# A helical minibinder against an XRE-family transcriptional regulator from *Butyrivibrio*

The target is a transcriptional regulator containing an XRE-family HTH domain, from unclassified *Butyrivibrio*.

Target sequence: MATKPRSNLFANRLKSIRISRKLKQSEFCESFSIFCGMDKILPVSTLSSWEIGAKRPNYETLIQLADYFGITVDFLIGRSSAENENVGSNGFLFLDDFLVEIEEKDLILYDNKPVFITYNDGQKNYGEWGIYNKRKDVFRCSEQSVRHAPFFKYYACTPDSFPQPKRIK

Starting binder, 75 residues: GVDYEKNYSSLSPEDIKELIEEFKEIMEEHKDNPDAELLREQLMNVIRKFLPKLARKERMKFMNLAAMVYFDLLQ

Predicted starting complex, target first:
Amino acid sequence: MATKPRSNLFANRLKSIRISRKLKQSEFCESFSIFCGMDKILPVSTLSSWEIGAKRPNYETLIQLADYFGITVDFLIGRSSAENENVGSNGFLFLDDFLVEIEEKDLILYDNKPVFITYNDGQKNYGEWGIYNKRKDVFRCSEQSVRHAPFFKYYACTPDSFPQPKRIK
Amino acid sequence: GVDYEKNYSSLSPEDIKELIEEFKEIMEEHKDNPDAELLREQLMNVIRKFLPKLARKERMKFMNLAAMVYFDLLQ
Repeated sequence: MATKPRSNLFANRLKSIRISRKLKQSEFCESFSIFCGMDKILPVSTLSSWEIGAKRPNYETLIQLADYFGITVDFLIGRSSAENENVGSNGFLFLDDFLVEIEEKDLILYDNKPVFITYNDGQKNYGEWGIYNKRKDVFRCSEQSVRHAPFFKYYACTPDSFPQPKRIK
Repeated sequence: GVDYEKNYSSLSPEDIKELIEEFKEIMEEHKDNPDAELLREQLMNVIRKFLPKLARKERMKFMNLAAMVYFDLLQ
């Protein structure tokens, strides 16, 4: 049988992002509806149906969700594993609501913690998660260790904004 | 020692040649009297030129190469 539709990946990612931001479904519906300028608050039943994969949002709502989260549509729907391809100005502004830029002097405080590493080519912004190692002054990313360098900006979750990650081990 | 053809296979041979020449020029300019601010700007120009031509798996490897050049020259 063919693999399940990409909407199942969307459902899982939508729910995971909401939970990582410590939002109840009702709180998410309110915050997202305000962000979109909607006349009425998105019903919790509609969000629930998206999160279990029973229904899919239309393409306009999908774009609004991606903008609200500061990620690409491709990442949100599971077409791409690269969340970083389109961290545009709107995406950076949205990420700044949930990630705080780490000053160079403060990186030592993030030893063995996840850090979102960004860089750009003047037109596009790129990002990747890595685990900081202060002894070697490198970031352990999925395919390689990357040196601490002045070509990057570094971001981390504020302790009050996100639960600690559980997924490495 | 960098195997450019293997590590950056998304670049044409012409682009690889140009990249190597740009690094050589930067290294020669900074070998005796490095200027950290100018060096950073010059390496950012190389990044702007070549990073868009790289596949996703090659991008961070390239950024790491640029960092190596930066710190080796500022030693």

Every structure, contact and ranking described here was computed, not measured: designs were judged on predicted complexes and how well their interfaces scored, so whether any of them really binds is unknown.

## Binder helix 3 beside target Gln144 to Arg147

The first mutant, M60K/K61I, changed two neighbors on helix 3 of the starting design, the first incumbent. It ranked worse, and the incumbent stayed. Met60 had lain among the target's Tyr119, Glu128, Gln144, Val146 and Phe152, while the backbone of Lys61 hydrogen-bonded to Gln144. The mutant's interface was not modelled reliably enough to say what replaced these contacts. A charged lysine probably suits the greasy part of the Met60 site poorly, but the two substitutions came together and neither can be blamed alone.

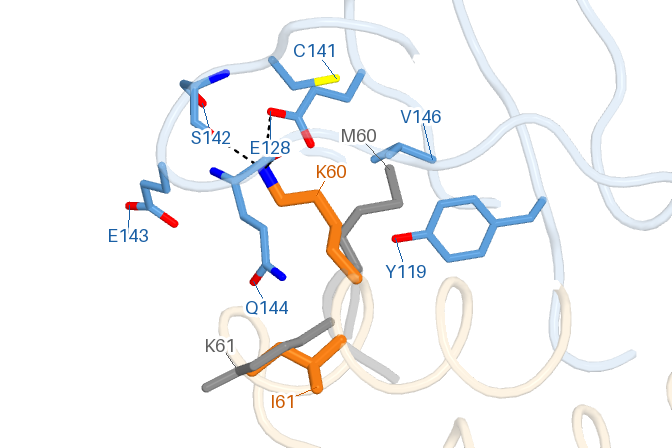
Close-up of M60K/K61I near target residues Tyr119, Glu128, Gln144 and Val146, with the old side chains gray, the new ones orange and the target's residues blue. The close-ups each come from a single predicted structure, whose polar contacts are dashed; some don't hold up in repeat predictions, and the text doesn't count them.

M68E, further along helix 3, came next. The mutant came out ahead in the prediction and became the incumbent. Met68 had only grazed the target's Arg147, and Glu68 did no more than that. The listed contacts therefore do not account for the gain, although a negative charge near a positive arginine is a plausible reason.

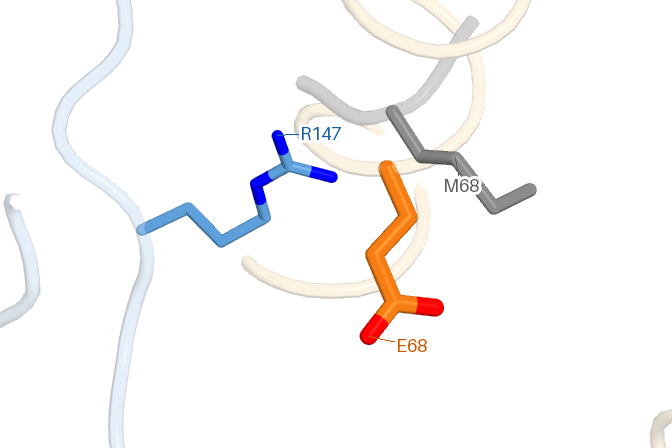
Close-up of M68E beside target residue Arg147.

## Binder helix 2 over target Phe151

L43K placed a lysine in the middle of helix 2, and predicted affinity fell. The incumbent was kept. Leu43 had rested against the target's Phe151; Lys43 made only light contact with Phe151 and Pro150. The whole pose also moved. Binder Arg48 gained a side-chain hydrogen bond to the backbone of Asn120 and Arg56 reached Tyr126, but Leu51 lost Tyr126, Pro52 lost Asp121 and Arg59 lost Tyr119. Binder Arg40 also ended up close to the target's Lys153, a like charge. The likeliest reason is that a charged side chain is a poor partner for an aromatic ring that leucine had covered.

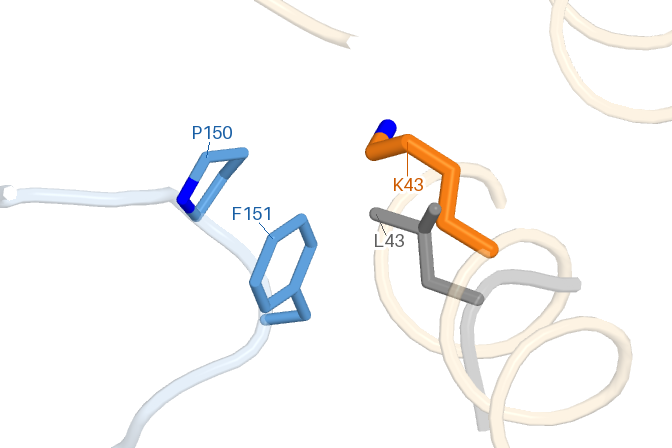
Close-up of L43K near target residues Pro150 and Phe151, with the old binder laid onto the new pose.

## Along binder helix 3, from position 59 to position 70

R59V changed a residue near the start of helix 3. The mutant ranked far worse and was dropped. Arg59 had lain against two target tyrosines, Tyr119 and Tyr126. No dependable placement was predicted for Val59, so its contacts cannot be described. Valine is shorter and uncharged, and probably cannot cover both rings as arginine did.

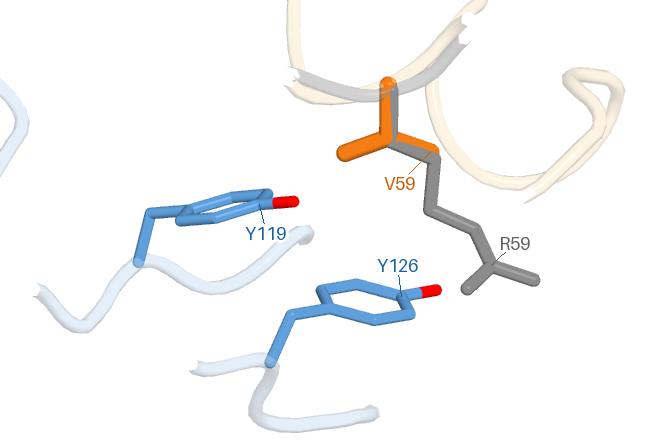
Close-up of R59V near target residues Tyr119 and Tyr126, with the mutant laid onto the earlier design's pose.

M60A returned to position 60 with a much smaller side chain, and predicted binding was strongly reduced. The incumbent stayed. Met60 had touched Tyr119, Glu128, Val146 and Phe152 on the target. The modelled pose for Ala60 was too uncertain to read, but alanine is probably too small to fill the space methionine occupied.

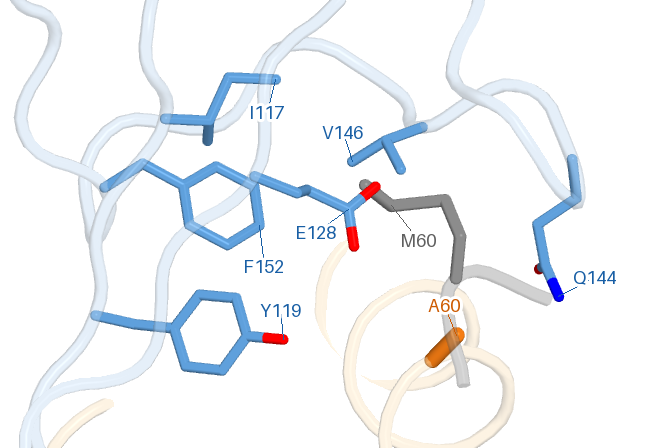
Close-up of M60A near target residues Tyr119, Glu128, Val146 and Phe152.

E68P put a proline at the position that had just become glutamate. Its predicted affinity was far lower, and Glu68 was retained. The lost contact was only a light one with Arg147, too little to explain so large a drop. Proline disrupts helices, so damage to helix 3 itself is the more likely cause, though the pose was not reliable enough to show it.

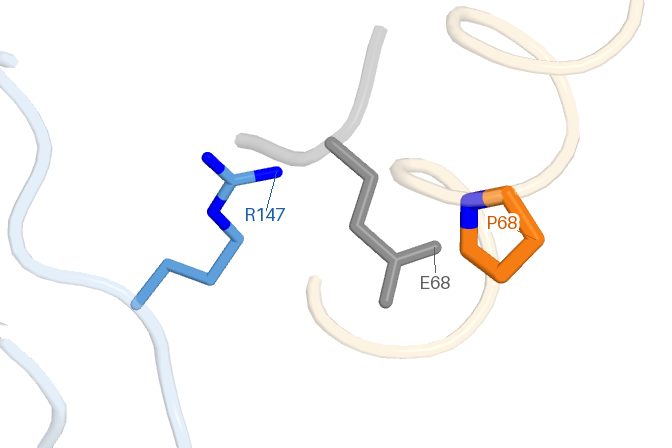
Close-up of E68P near target residue Arg147, with the mutant laid onto the earlier design's pose.

M63I/N64G altered two adjacent residues in the middle of helix 3. The pair ranked far worse than the incumbent, which remained in place. Met63 had sat against the target's Tyr119, Phe151 and Phe152, and the side chain of Asn64 had hydrogen-bonded to the backbone of Ser145 and Arg147. Glycine has no side chain with which to make those bonds, which may have contributed. With both positions changed and no trustworthy pose, the loss cannot be divided between them.

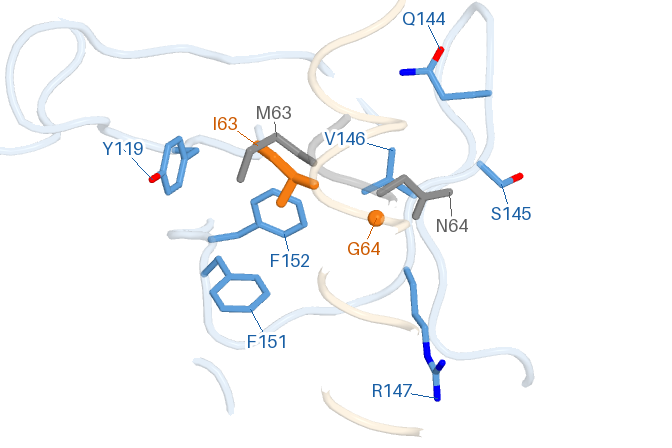
Close-up of M63I/N64G near target residues Tyr119, Ser145, Arg147, Phe151 and Phe152.

Y70P, toward the end of helix 3, was likewise far behind in the prediction, and Tyr70 was kept. That tyrosine had rested on the target's Pro150 and Phe151. Proline removes the aromatic ring and can also break the helix; either could explain the result, and the unreliable pose does not separate them.

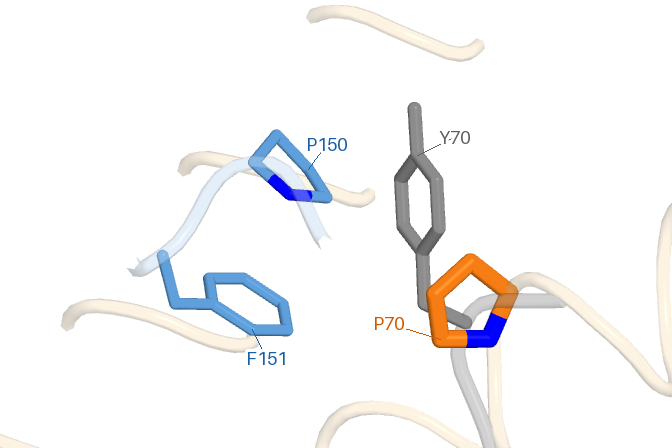
Close-up of Y70P near target residues Pro150 and Phe151, with the mutant laid onto the earlier design's pose.

## Binder positions 51 and 63 around target Tyr119

L51V trimmed a greasy side chain near the end of helix 2. Predicted binding was essentially unchanged, and the incumbent, with Leu51, was carried on. Leu51 had touched the target's Tyr119, Asp121 and Tyr126; Val51 kept Asp121 and Tyr126 but lost Tyr119. Valine is smaller but still greasy, which may be why so little changed.

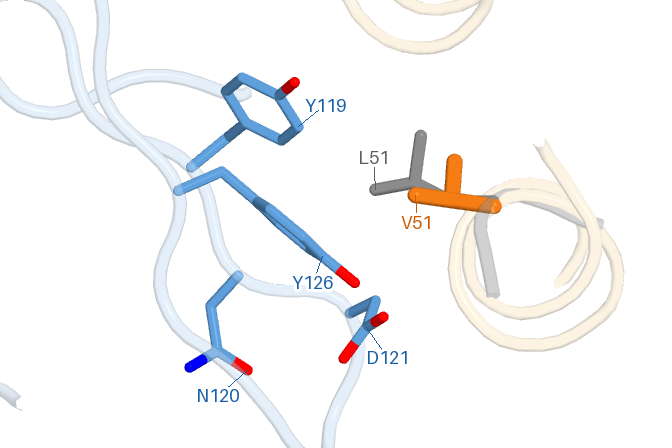
Close-up of L51V near target residues Tyr119, Asp121 and Tyr126.

M63L tested position 63 by itself. The mutant ranked far worse, so Met63 stayed. The methionine had been in contact with Tyr119, Phe151 and Phe152, and the model offered no dependable position for the leucine. Both side chains are greasy and similar in size, so the contacts do not explain such a large drop.

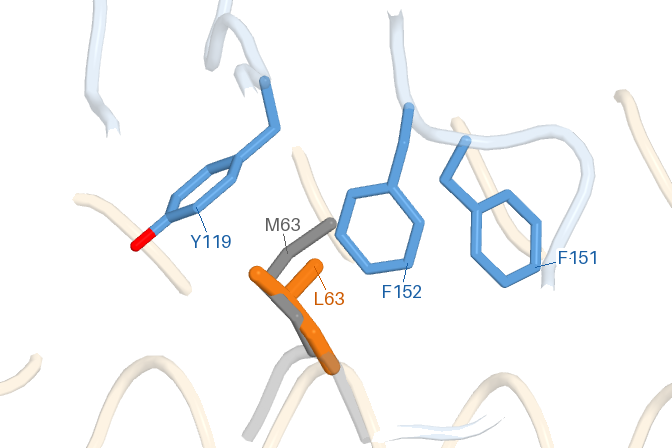
Close-up of M63L near target residues Tyr119, Phe151 and Phe152.

## Binder positions 68 and 60, by target Arg147 and Tyr119

E68D kept the negative charge at position 68 on a shorter side chain. Predicted binding improved, and this mutant became the incumbent. Where Glu68 had only grazed Arg147, Asp68 formed a salt bridge with it. Nearby, binder Asn64 gained a hydrogen bond to Gln144 and Ala67 came up against Arg147, while Lys61 lost its contact with Gln144. The new pairing of opposite charges is the likeliest source of the gain.

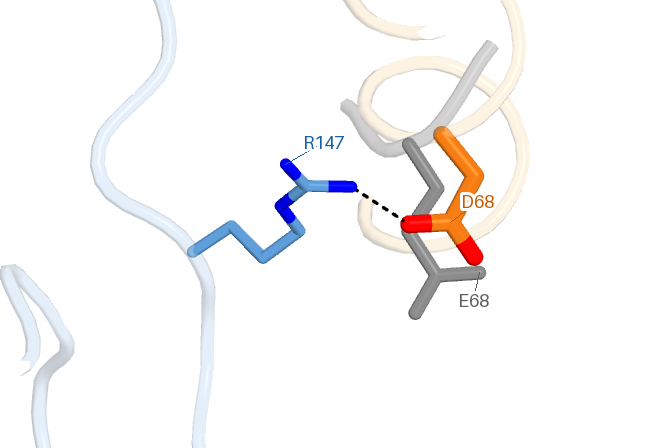
Close-up of E68D beside target residue Arg147.

M60I gave position 60 a branched greasy side chain. It ranked about level with the incumbent and was not carried forward. Ile60 kept Tyr119, Gln144 and Val146 but lost Glu128 and Phe152, and the hydrogen bond from Asn64 to Gln144 also disappeared. Isoleucine is still bulky and greasy, which may have offset those losses.

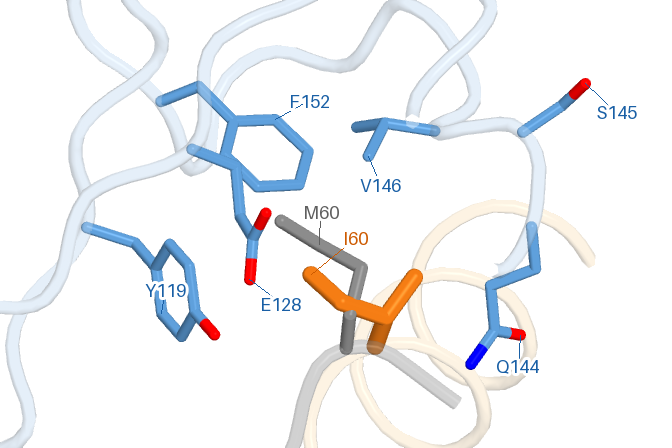
Close-up of M60I near target residues Tyr119, Glu128, Gln144, Val146 and Phe152.

## The far end of binder helix 3 and position 40 on helix 2

F71N replaced an aromatic residue near the end of helix 3 with a small polar one. The mutant ranked better and became the incumbent. Phe71 had lain over the target's Arg147, His148 and Ala149. Asn71 kept Arg147, and its side chain formed a hydrogen bond to the backbone of His148, something phenylalanine's side chain cannot do. Binder Asp72 also gained a salt bridge with Arg147. Around them, Asn64 picked up Val146 but lost its bond to Gln144, Met60 lost Gln144 and Ala67 lost Arg147. The new polar contacts probably outweighed the lost aromatic surface.

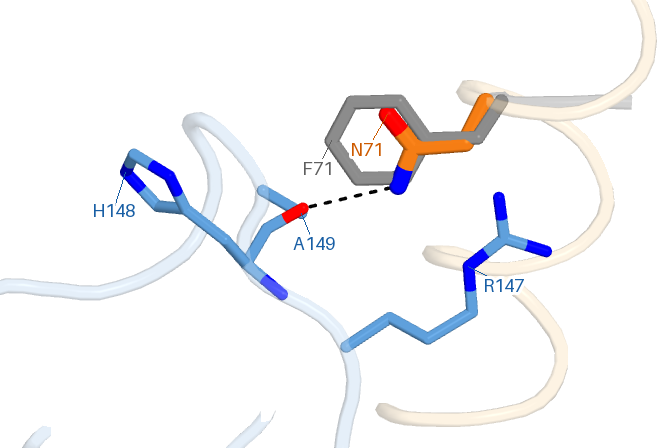
Close-up of F71N near target residues Arg147, His148 and Ala149, with the old binder laid onto the new pose.

R40K/D68E combined a swap of one positive residue for another on helix 2 with a return to glutamate at position 68. Predicted affinity rose, and the double mutant became the incumbent. Lys40 stayed against the target's Pro150, as Arg40 had. Glu68 lay along Arg147, but the salt bridge made by Asp68 was no longer seen. Binder Arg56 came up against the target's Asp67 and binder Ala67 regained Arg147, while Asn64 lost its hydrogen bond to the backbone of Ser145. The mixed contacts do not clearly explain the gain, and neither substitution can be credited alone.

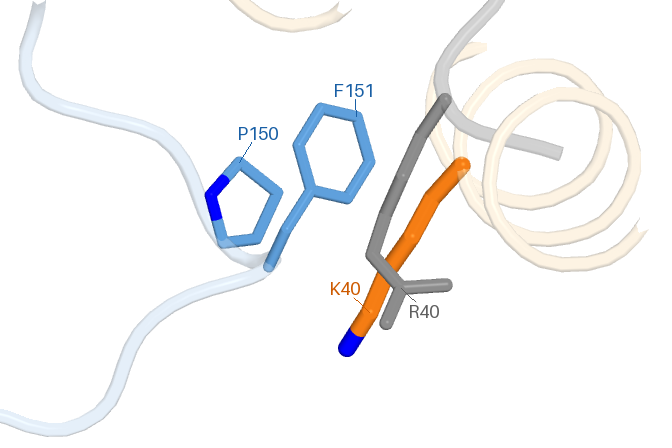
Close-up of the R40K substitution near target residues Pro150 and Phe151.

K40G/N71L changed two positions that had both been altered before. The mutant ranked far worse, and the incumbent kept Lys40 and Asn71. Lys40 had rested on Pro150; Asn71 had touched Arg147 and hydrogen-bonded to the backbone of His148. Leucine's side chain cannot make that bond and glycine has no side chain to cover the proline, so either change may have hurt. The uncertain pose leaves their shares unknown.

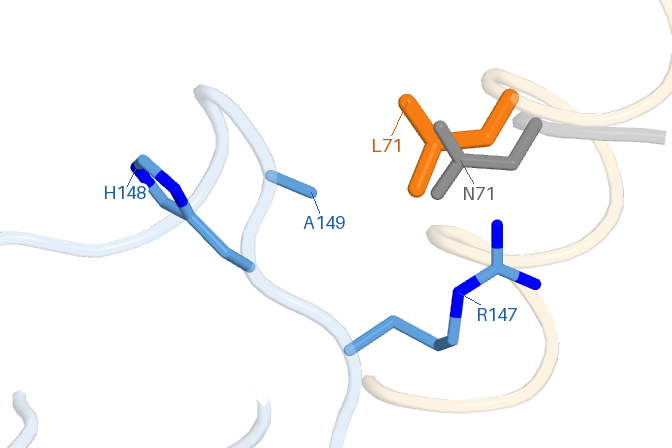
Close-up of the N71L substitution near target residues Arg147, His148 and Ala149.

## Where binder helix 2 gives way to the loop

L51N put a polar side chain where valine had been tried earlier. Predicted affinity was far lower, and Leu51 stayed. The leucine had touched Tyr119, Asp121 and Tyr126, and no reliable pose was found for the asparagine. Since valine had roughly held level, the loss of greasy character is a more likely cause than the loss of size.

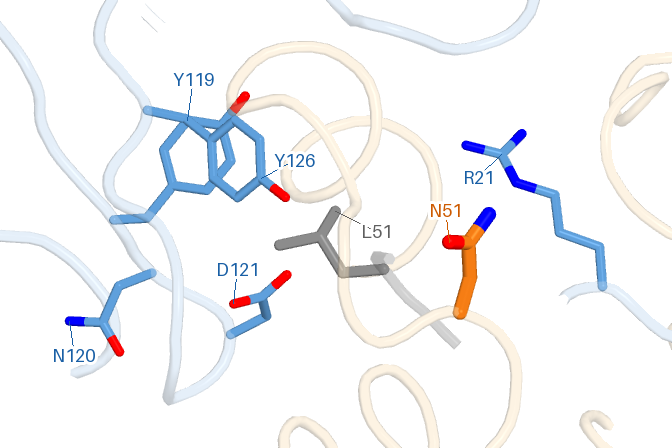
Close-up of L51N near target residues Tyr119, Asp121 and Tyr126, with the mutant laid onto the earlier design's pose.

A55M enlarged a small residue in the loop between helices 2 and 3. Predicted binding was about the same, and the incumbent was retained. Ala55 had touched the target's Phe35 and Tyr68, whereas Met55 held no steady contact, and Arg56 lost Asp67. Why those losses cost so little is not clear from the contacts.

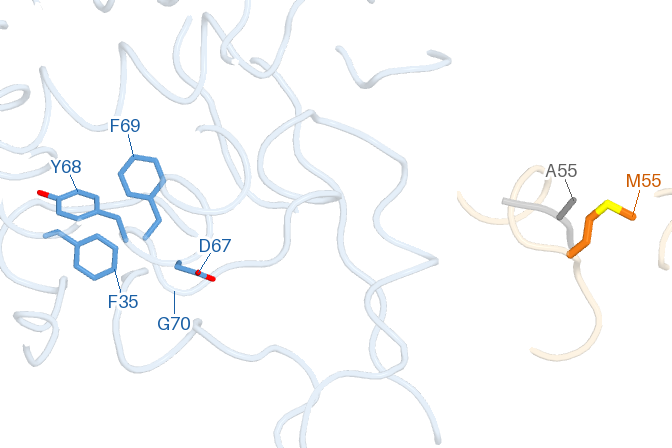
Close-up of A55M near target residues Phe35, Asp67 and Tyr68.

The best design overall was therefore the R40K/D68E mutant. It differs from the starting binder by R40K, M68E and F71N, and it ranked far better in the prediction.

Best design: GVDYEKNYSSLSPEDIKELIEEFKEIMEEHKDNPDAELLKEQLMNVIRKFLPKLARKERMKFMNLAAEVYNDLLQ

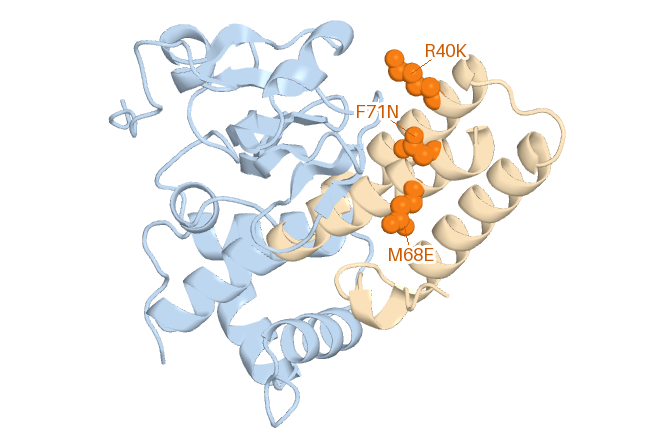
The whole predicted complex, with the target pale blue, the binder pale orange and the side chains that differ from the starting design shown as orange spheres.

## What this target wants from a binder

The predictions favor a greasy face on the binder that meets the target's Tyr119, Tyr126, Val146, Phe151 and Phe152. Position 43 favored leucine over lysine. Position 51 accepted leucine or valine but not asparagine. Position 60 favored a bulky greasy residue, methionine or isoleucine; alanine fared far worse, and lysine did poorly in a paired change. Position 63 favored methionine over even leucine, for reasons the contacts do not reveal. Met44, Ile47 and Ala66 also meet Phe151 but were never varied.

Around that face, the predictions favor particular polar and aromatic partners. Arginine at position 59 was strongly preferred to valine beside the two tyrosines, and tyrosine at position 70 to proline over Pro150 and Phe151. Near Arg147, a negative residue at position 68 looked better than methionine. The choice between aspartate and glutamate remains open, because aspartate won on its own but glutamate returned alongside R40K. At position 71, asparagine was preferred to phenylalanine, consistent with its bond to the backbone of His148. Asn64 makes a similar bond to Arg147, but its value was tested only together with Met63. Position 40 carried either arginine or lysine against Pro150.

The things to avoid are proline within helix 3, charged or polar side chains on the greasy face, and a side chain too small to fill the site at position 60. Glycine at positions 40 and 64 appeared only in pairs that ranked far worse, so it is a risk rather than a proven fault. The loop at position 55 seems more forgiving, since methionine there neither helped nor hurt.